Fitting a two-helix minibinder to a FAS1 domain

How does a small protein cover a surface where hydrophobic side chains lie among charged groups and exposed backbone? Burying the greasy parts is generally rewarding, but any polar group that loses its water along the way needs a new partner. That was the problem posed by a site on a FAS1 domain-containing protein from Methanoculleus.

The target had this sequence: MYGCGDLKATPGRGGFSMATILETLRQSEDLNTFVNLVEIADLKGMLNDRGPFTVFAPTDGAFESLSGEALHDLKQNKNRLADVLMWHIVVGVLRLEEVPGMRNPTIKTLQGSELNVSIIDEEFRVNDARIVTGNIGCDNGVIHIIDGVLMQAMAEIVAR

The starting design was a 64-residue minibinder: MISRLEFKLRQLEAYQEYLEYLKEKIENADDEGSSEDKQNRRVYRRVTNYVKELKERIEEEMAQ

Predicted starting complex, target first:
């Protein structure tokens, strides 16, 4: 069953690469707000870099939970927005099947805060957000889709 | 299945590699002063501290 003839046509880095994190996010119908914010914050280059990264991407529905004022304020300051988004980005790969053995691990984000990954009621969570679709493999990392914007990041924004 | 310590060691390696990558990006930047360049420099300083903290945490756990 092994196809021998195709290997010569794709030398080097291999022709079997998956999409990058950014490309994968853009293909989703439900992650439009997150992608838009990444572009506003000038983080596209980072998410296309070699990584590897783990990204906790909130759904469009998760952003609807924010007040319109909170979302508007988030968009108005690129440095603040980048920090909020970096609370959702971790260097390295975390796959969900690894979590039980570590018993509620904490993970340092690019923003500097730690996230707690846990299992509650047989569902994986990052802080208070549920992971609704996990282990989405990308060329440069992994995406976990979550149903909430991470609260520490939002508390920092709202307190302003 | 990996232990918490093994995961921290893997995180340390990943952050160390990312730190070296950021150093190269900053040294080779052709857009110095841009928003992206400023973010890379902020992240570089943060990751430098994370690597130090993670090494200390691992040493503490290994001394247990």
């Amino acid at each position: 069953m092994y196809g021998c003839g195709d290997l010569k046509a794709t030398p080097g880095r291999g022709g079997f690469s998956m999409a990058t994190i950014l490309e994968t996010l853009r293909q989703s119908e439900d992650l439009n707000t997150f992608v838009n914010l990444v572009e506003i914050a000038d983080l596209k280059g980072m998410l296309n870099d070699r990584g590897p990264f783990t990204v906790f991407a909130p759904t469009d529905g998760a952003f609807e939970s924010l007040s319109g004022e909170a979302l508007h304020d988030l968009k108005q300051n690129k440095n603040r927005l980048a920090d909020v988004l970096m609370w959702h980005i971790v260097v390295g790969v975390l796959r969900l099947e690894e979590v039980p053995g570590m018993r509620n691990p904490t993970i340092k984000t690019l923003q500097g805060s730690e996230l707690n990954v846990s299992i509650i009621d047989e569902e994986f969570r990052v802080n208070d957000a549920r992971i609704v679709t996990g282990n989405i493999g990308c060329d440069n990392g992994v995406i976990h889709i979550i149903d909430g914007v991470l609260m520490q990041a939002m508390a920092e924004i709202v307190a302003r | 299945m990996i232990s918490r310590l093994e995961f921290k060691l893997r995180q340390l390696e990943a952050y160390q590699e990312y730190l070296e990558y950021l150093k190269e990006k900053i040294e080779n930047a052709d857009d110095e002063g841009s928003s992206e360049d400023k973010q890379n420099r902020r992240v570089y300083r943060r990751v430098t501290n994370y690597v130090k903290e993670l090494k200390e945490r691992i040493e503490e756990e290994m001394a247990q």

At each step, a script made a few changes to the template, meaning the best design so far, and the variant was compared with it. Every structure and every effect on binding came from prediction, not measurement.

The first step, I2Q/R4I/Q11E, left predicted binding about the same. Binder R4 had hydrogen-bonded to the backbone of target M102 and R103, while sitting close to the like charge of R103. Isoleucine simply rested against M102, so relief from repulsion may have offset the lost bonds. Binder positions 2 and 11 made little contact before or after, and the starting design remained the template.

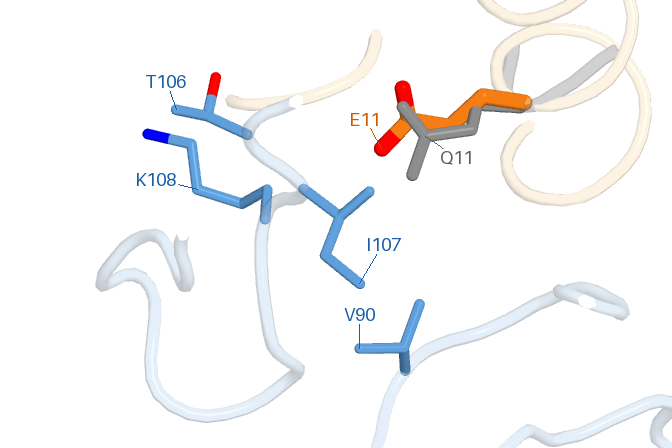
Q11E near target V90, T106, I107 and K108, with the old side chain gray, the new one orange and target residues blue. In every panel, a dashed line is a polar contact in that particular model; the description keeps to bonds found in a majority of the models.

Y18D/E53N was predicted to destabilize the complex severely. Binder Y18 had covered the hydrophobic cluster of target F53, V91 and L110, and binder E53 had paired with target K108. The variant could not be placed reliably. A small, charged aspartate seemed a poor cover for that cluster, though the lost charge pair may also have mattered.

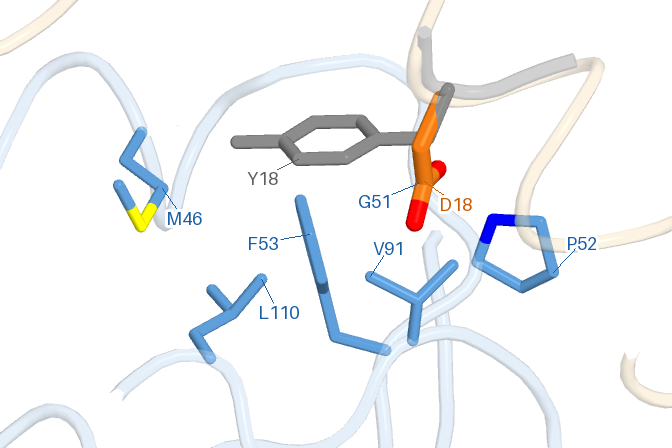
Y18D laid onto the template's pose, near target M46, F53, V91 and L110.

With Q11M/E36M, predicted binding was weaker. Both original side chains had only grazed the target. Binder M11 now lay against target F53 and L110, with the binder in a different pose, while M36 found no lasting partner. The methionine at 11 may have drawn the binder toward that hydrophobic patch at the expense of its overall fit.

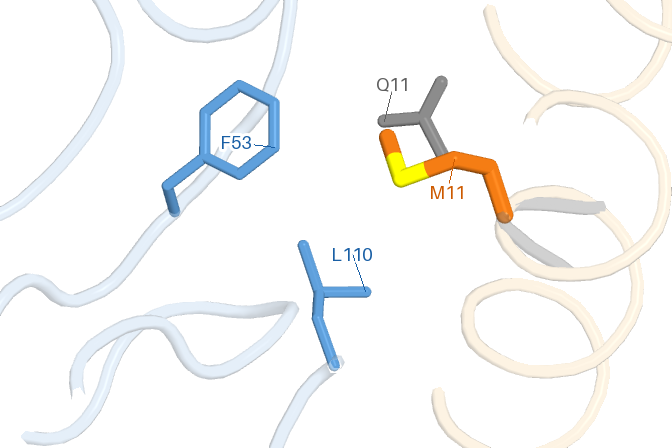
Q11M beside target F53 and L110, with the old binder laid onto the new pose.

R4L/Y50F was computed to be roughly neutral and was not kept. Binder F50 preserved the tyrosine's packing against target K108, L110 and G112 but, lacking a hydroxyl, lost its hydrogen bonds to the backbone from T109 to G112. Binder L4 exchanged the arginine's backbone bonds for contact with target P105. On this template, packing apparently sufficed.

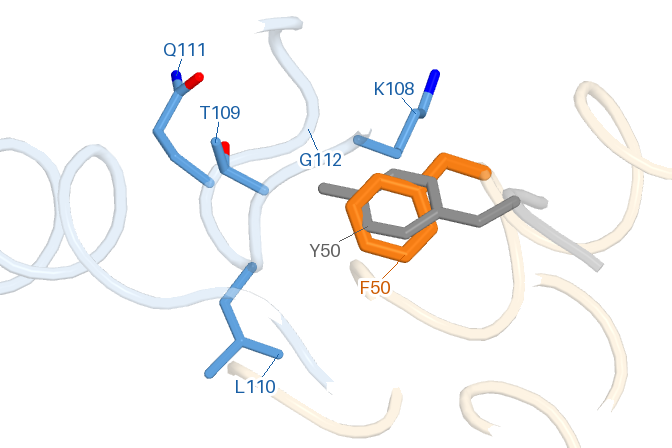
Y50F beside the target stretch from K108 to G112.

Next came R4W/Y21H/Y50M, which was expected to leave affinity much as it was. Binder M50 retained the packing at its position without the hydrogen bonds, and W4 merely brushed target T106. Binder H21 still hydrogen-bonded to target D49 and also leaned on R50. Elsewhere, binder K8 picked up bonds to target T106 and E114, perhaps balancing the losses. The template stood.

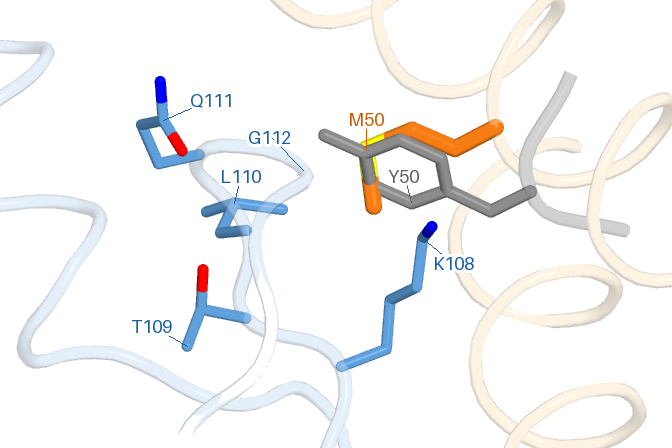
Y50M with target K108, T109, L110, Q111 and G112.

Q11T/D37T/V43A was predicted to diminish binding sharply, and no dependable pose emerged. Binder V43 had rested on target M86, but Q11 had made only glancing contact and D37 nothing steady. Threonine, branched close to the backbone, is a poor helix former and may have unsettled the helices; the contacts alone did not explain so large a loss.

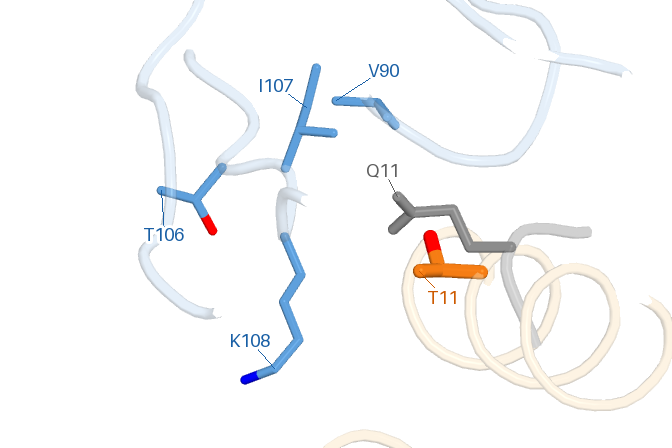
Q11T near target V90, T106, I107 and K108.

Y21F/S35N/Q39D was computed to be favorable. Binder F21 gave up a hydrogen bond to target D49 and laid its ring against both D49 and R50. Binder N35 lost the serine's bond to target D42, and D39 had no steady partner. Elsewhere, binder F7 reached target P105 and binder K8 bonded to target T106, while binder V43 left target M86. The gain may have been partly indirect, and no single change could claim it. All three entered the template.

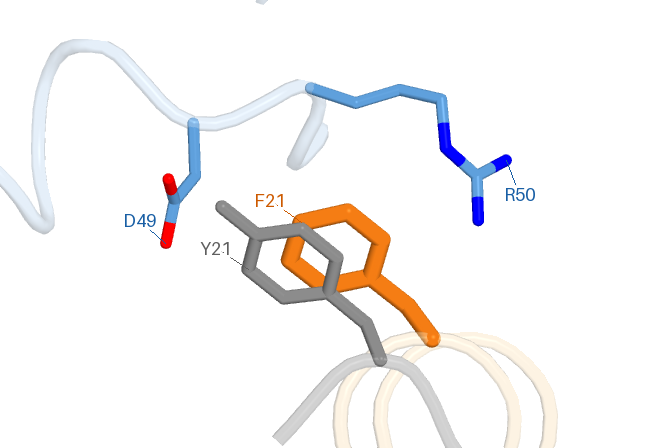
Y21F beside target D49 and R50.

Predicted binding was stronger with M1S/A14S. Binder S1 largely withdrew from target G101, where methionine had packed, and binder S14 sat against target V91 just as alanine had. Serine was evidently small enough for that spot, but these contacts offered no clear reason for the gain. Both changes were carried forward.

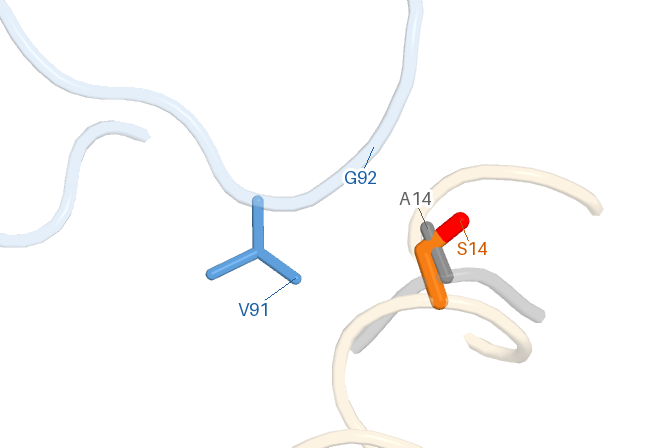
A14S next to target V91 and G92.

K25R/R57K was expected to reduce affinity greatly. Both salt bridges survived, from binder position 25 to target D49 and from position 57 to target E114. The losses lay elsewhere: binder K8 and Q11 let go of the backbone of target T106, and Q11 came off target I107. Arginine and lysine differ in reach and shape, so conserving charge may not have conserved the seating of the helix.

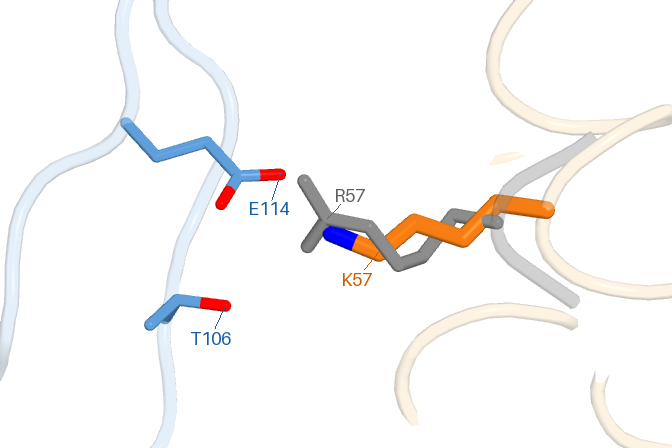
R57K with target T106 and E114.

R10Q/Q11T was computed to be highly unfavorable. Binder R10 had bonded to the backbone of target V93 and paired with E98. In this template, binder Q11 had bonded to the backbone of target T106 and K108 and touched I107. The variant had no trustworthy pose, plausibly because glutamine lacked the charge for the salt bridge and threonine lacked the reach for the backbone.

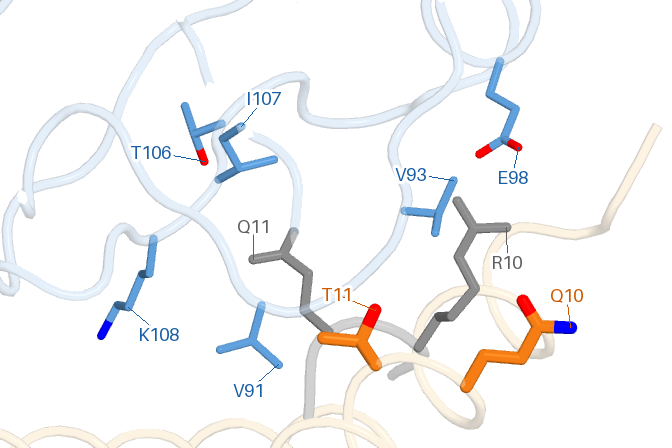
R10Q/Q11T among target V93, E98, T106, I107 and K108.

The step Y50M/R57E was predicted to destabilize the complex. Binder M50 kept most of the tyrosine's packing but none of its backbone bonds. Binder E57 gained a salt bridge to target K108, yet now faced its former partner, target E114, with a like charge. Binder K8 and Q11 also lost bonds to target T106. Since Y50M had appeared in a neutral step, the charge reversal was a reasonable suspect, although the template had changed too.

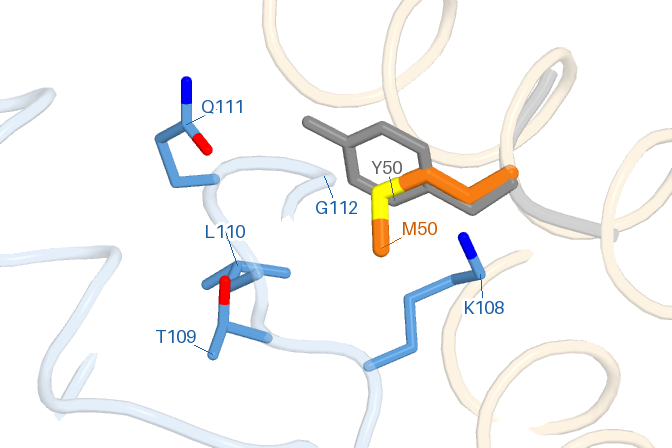
Y50M against target residues K108 through G112.

For Y18M/Y50E/L54E, predicted binding was far weaker. Binder M18 held on to target F53 but not V91. Neither glutamate made lasting contact, whereas binder Y50 had covered the target loop around L110 and binder L54 had lain against target K108. The pose shifted, probably because the new side chains buried less hydrophobic surface and the carboxylates preferred water.

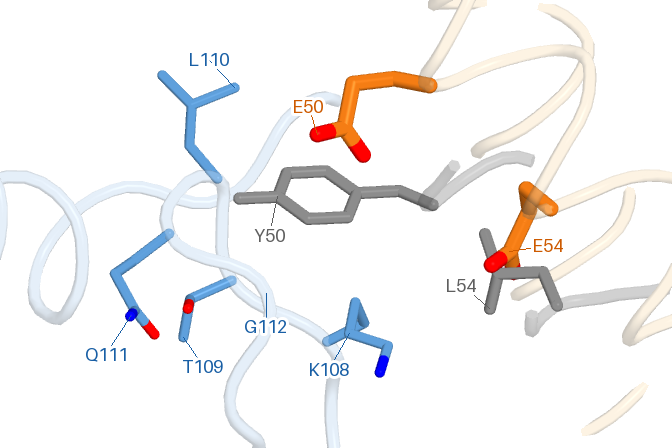
Y50E/L54E near target K108, L110, Q111 and G112.

S3T/Y15E/L54Q was expected to reduce affinity. Binder Y15 had both packed against target V91 and K108 and bonded to their backbone; glutamate kept only the V91 packing. Binder Q54 lost the leucine's contact with target K108, while binder T3 stayed peripheral. Uncovering the hydrocarbon stem of that lysine was one plausible cost, along with the release of target T106 and E114 by binder K8.

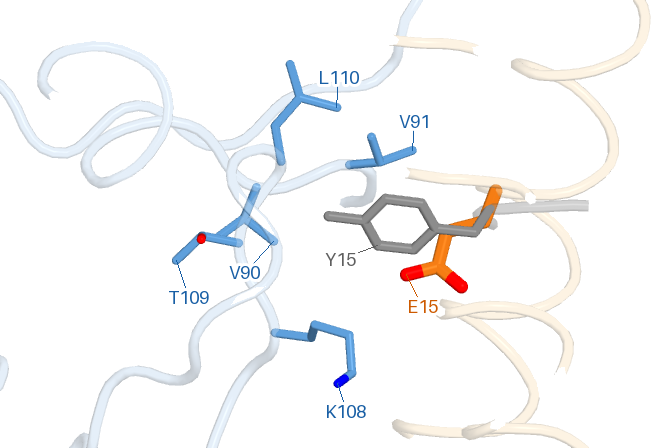
Y15E among target V90, V91, K108 and L110.

Y15F/R46V was predicted to diminish binding drastically, leaving the binder without a reliable placement. Phenylalanine lacked the hydroxyl through which binder Y15 had reached the backbone of target V91 and K108. Valine could replace neither binder R46's salt bridge to target D83 nor its bond to the backbone of Q111. Either loss of polar anchoring could have been responsible.

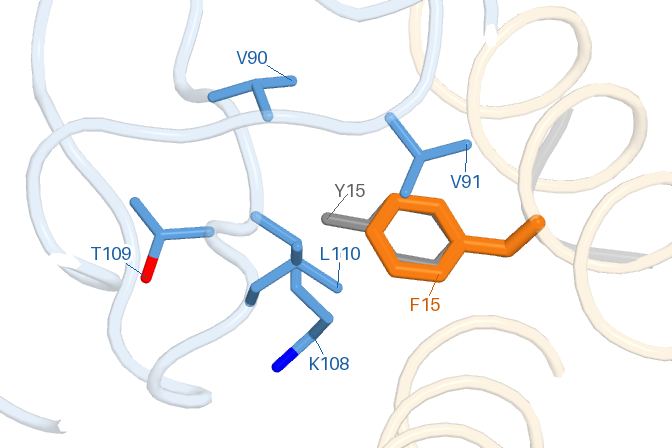
Y15F laid onto the template's pose, near target V91, K108 and L110.

R4L/Y50F, now applied to the current template, was computed to be strongly unfavorable. Binder L4 rested on target M102 and P105, and binder F50 kept its packing, but both lost their backbone hydrogen bonds. Binder K8 also detached from target T106 and E114. The identical pair had been neutral on the starting design, suggesting that the newer template depended more on those bonds.

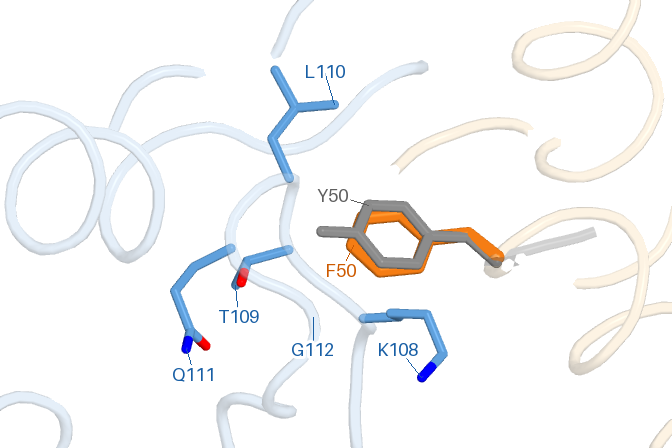
Y50F alongside target K108, L110, Q111 and G112.

K8Y/R10V/Y15I gave much weaker predicted binding. Binder Y8 and V10 made no stable contacts, whereas the lysine had engaged target T106 and E114, and the arginine target V93 and E98. Binder I15 retained only packing against target V91. The pose shifted, and new contacts from the second helix to target M86 and L110 apparently could not make up for the polar links stripped from the first.

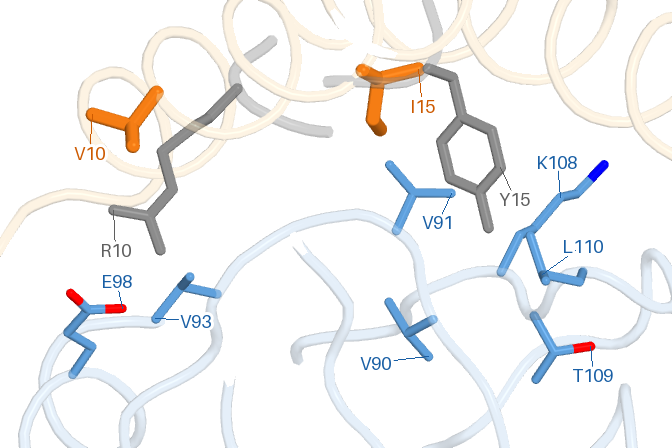
R10V/Y15I with target V91, V93, E98 and K108.

D39N/V43A was predicted to boost binding. Where the aspartate had found no partner, binder N39 hydrogen-bonded to the backbone of target A41 and D42 and nestled against L43 and M86. A neutral amide can donate hydrogen bonds, and it probably suited this acidic neighborhood better than a carboxylate. Binder A43, like the valine, only skimmed the target, and its contribution was not isolated. Binder N35 gained a bond to target D42 and binder Q11 one to the backbone of target V91, while binder K8 released target T106 and E114. Both changes joined the template.

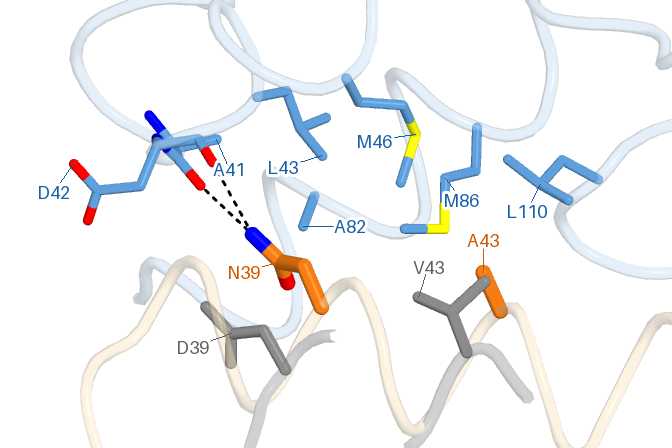
D39N/V43A among target A41, D42, L43, M46 and M86.

R4L/K8R made no appreciable difference to predicted binding. Binder L4 stayed against target M102 without the arginine's backbone bonds, and binder R8 only grazed target T106, from a position that had already disengaged. Binder N39 and R46 lost some packing. Neither original side chain seemed essential here, and the template was retained.

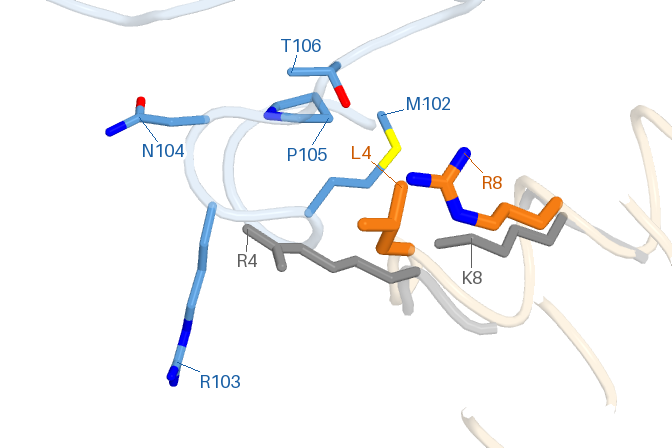
R4L/K8R near the target stretch from M102 to T106.

The best design overall therefore carried M1S/A14S/Y21F/S35N/Q39N/V43A, and its predicted binding was far stronger than that of the start, with a confidently modelled interface.

Its sequence was: SISRLEFKLRQLESYQEYLEFLKEKIENADDEGSNEDKNNRRAYRRVTNYVKELKERIEEEMAQ

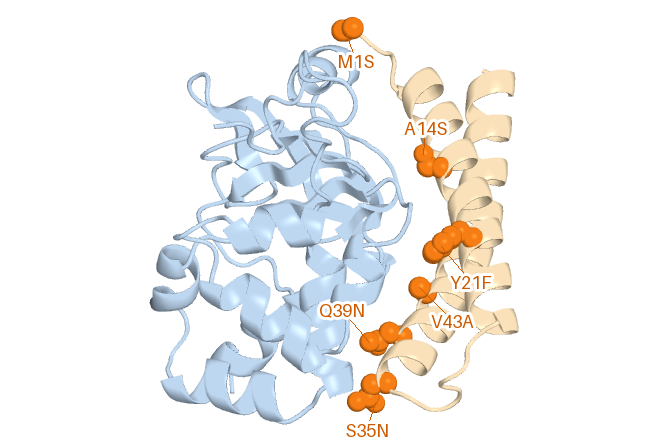
The final complex, with the target pale blue, the binder pale orange and side chains that differ from the start as orange spheres.

What, then, did this target want? Along the first helix, the predictions favored aromatic side chains: binder F7 on target L94, M102 and I107, binder Y15 and Y18 over the patch of target V91 and F53, and binder F21 against target D49 and R50. On the second helix, they favored tyrosine at 50, able both to cover the target's L110 to G112 loop and to bond to its backbone, and neutral amides at 35 and 39 near target D42. Small residues served at binder positions 14 and 43.

Around that core, the favored design matched charges, setting binder R10, K25, R42 and R46 against the target's acidic E98, D49 and D83, and binder E53 against target K108. Binder position 4 was usually more forgiving. The predictions went against steps that put acids at binder positions 15, 18 or 50, removed the arginine at 10 or 46, or placed threonine or methionine at 11, though each of these came with other changes. Even swaps between lysine and arginine could be costly, and a pair of changes computed to be harmless on one template was not necessarily harmless on another.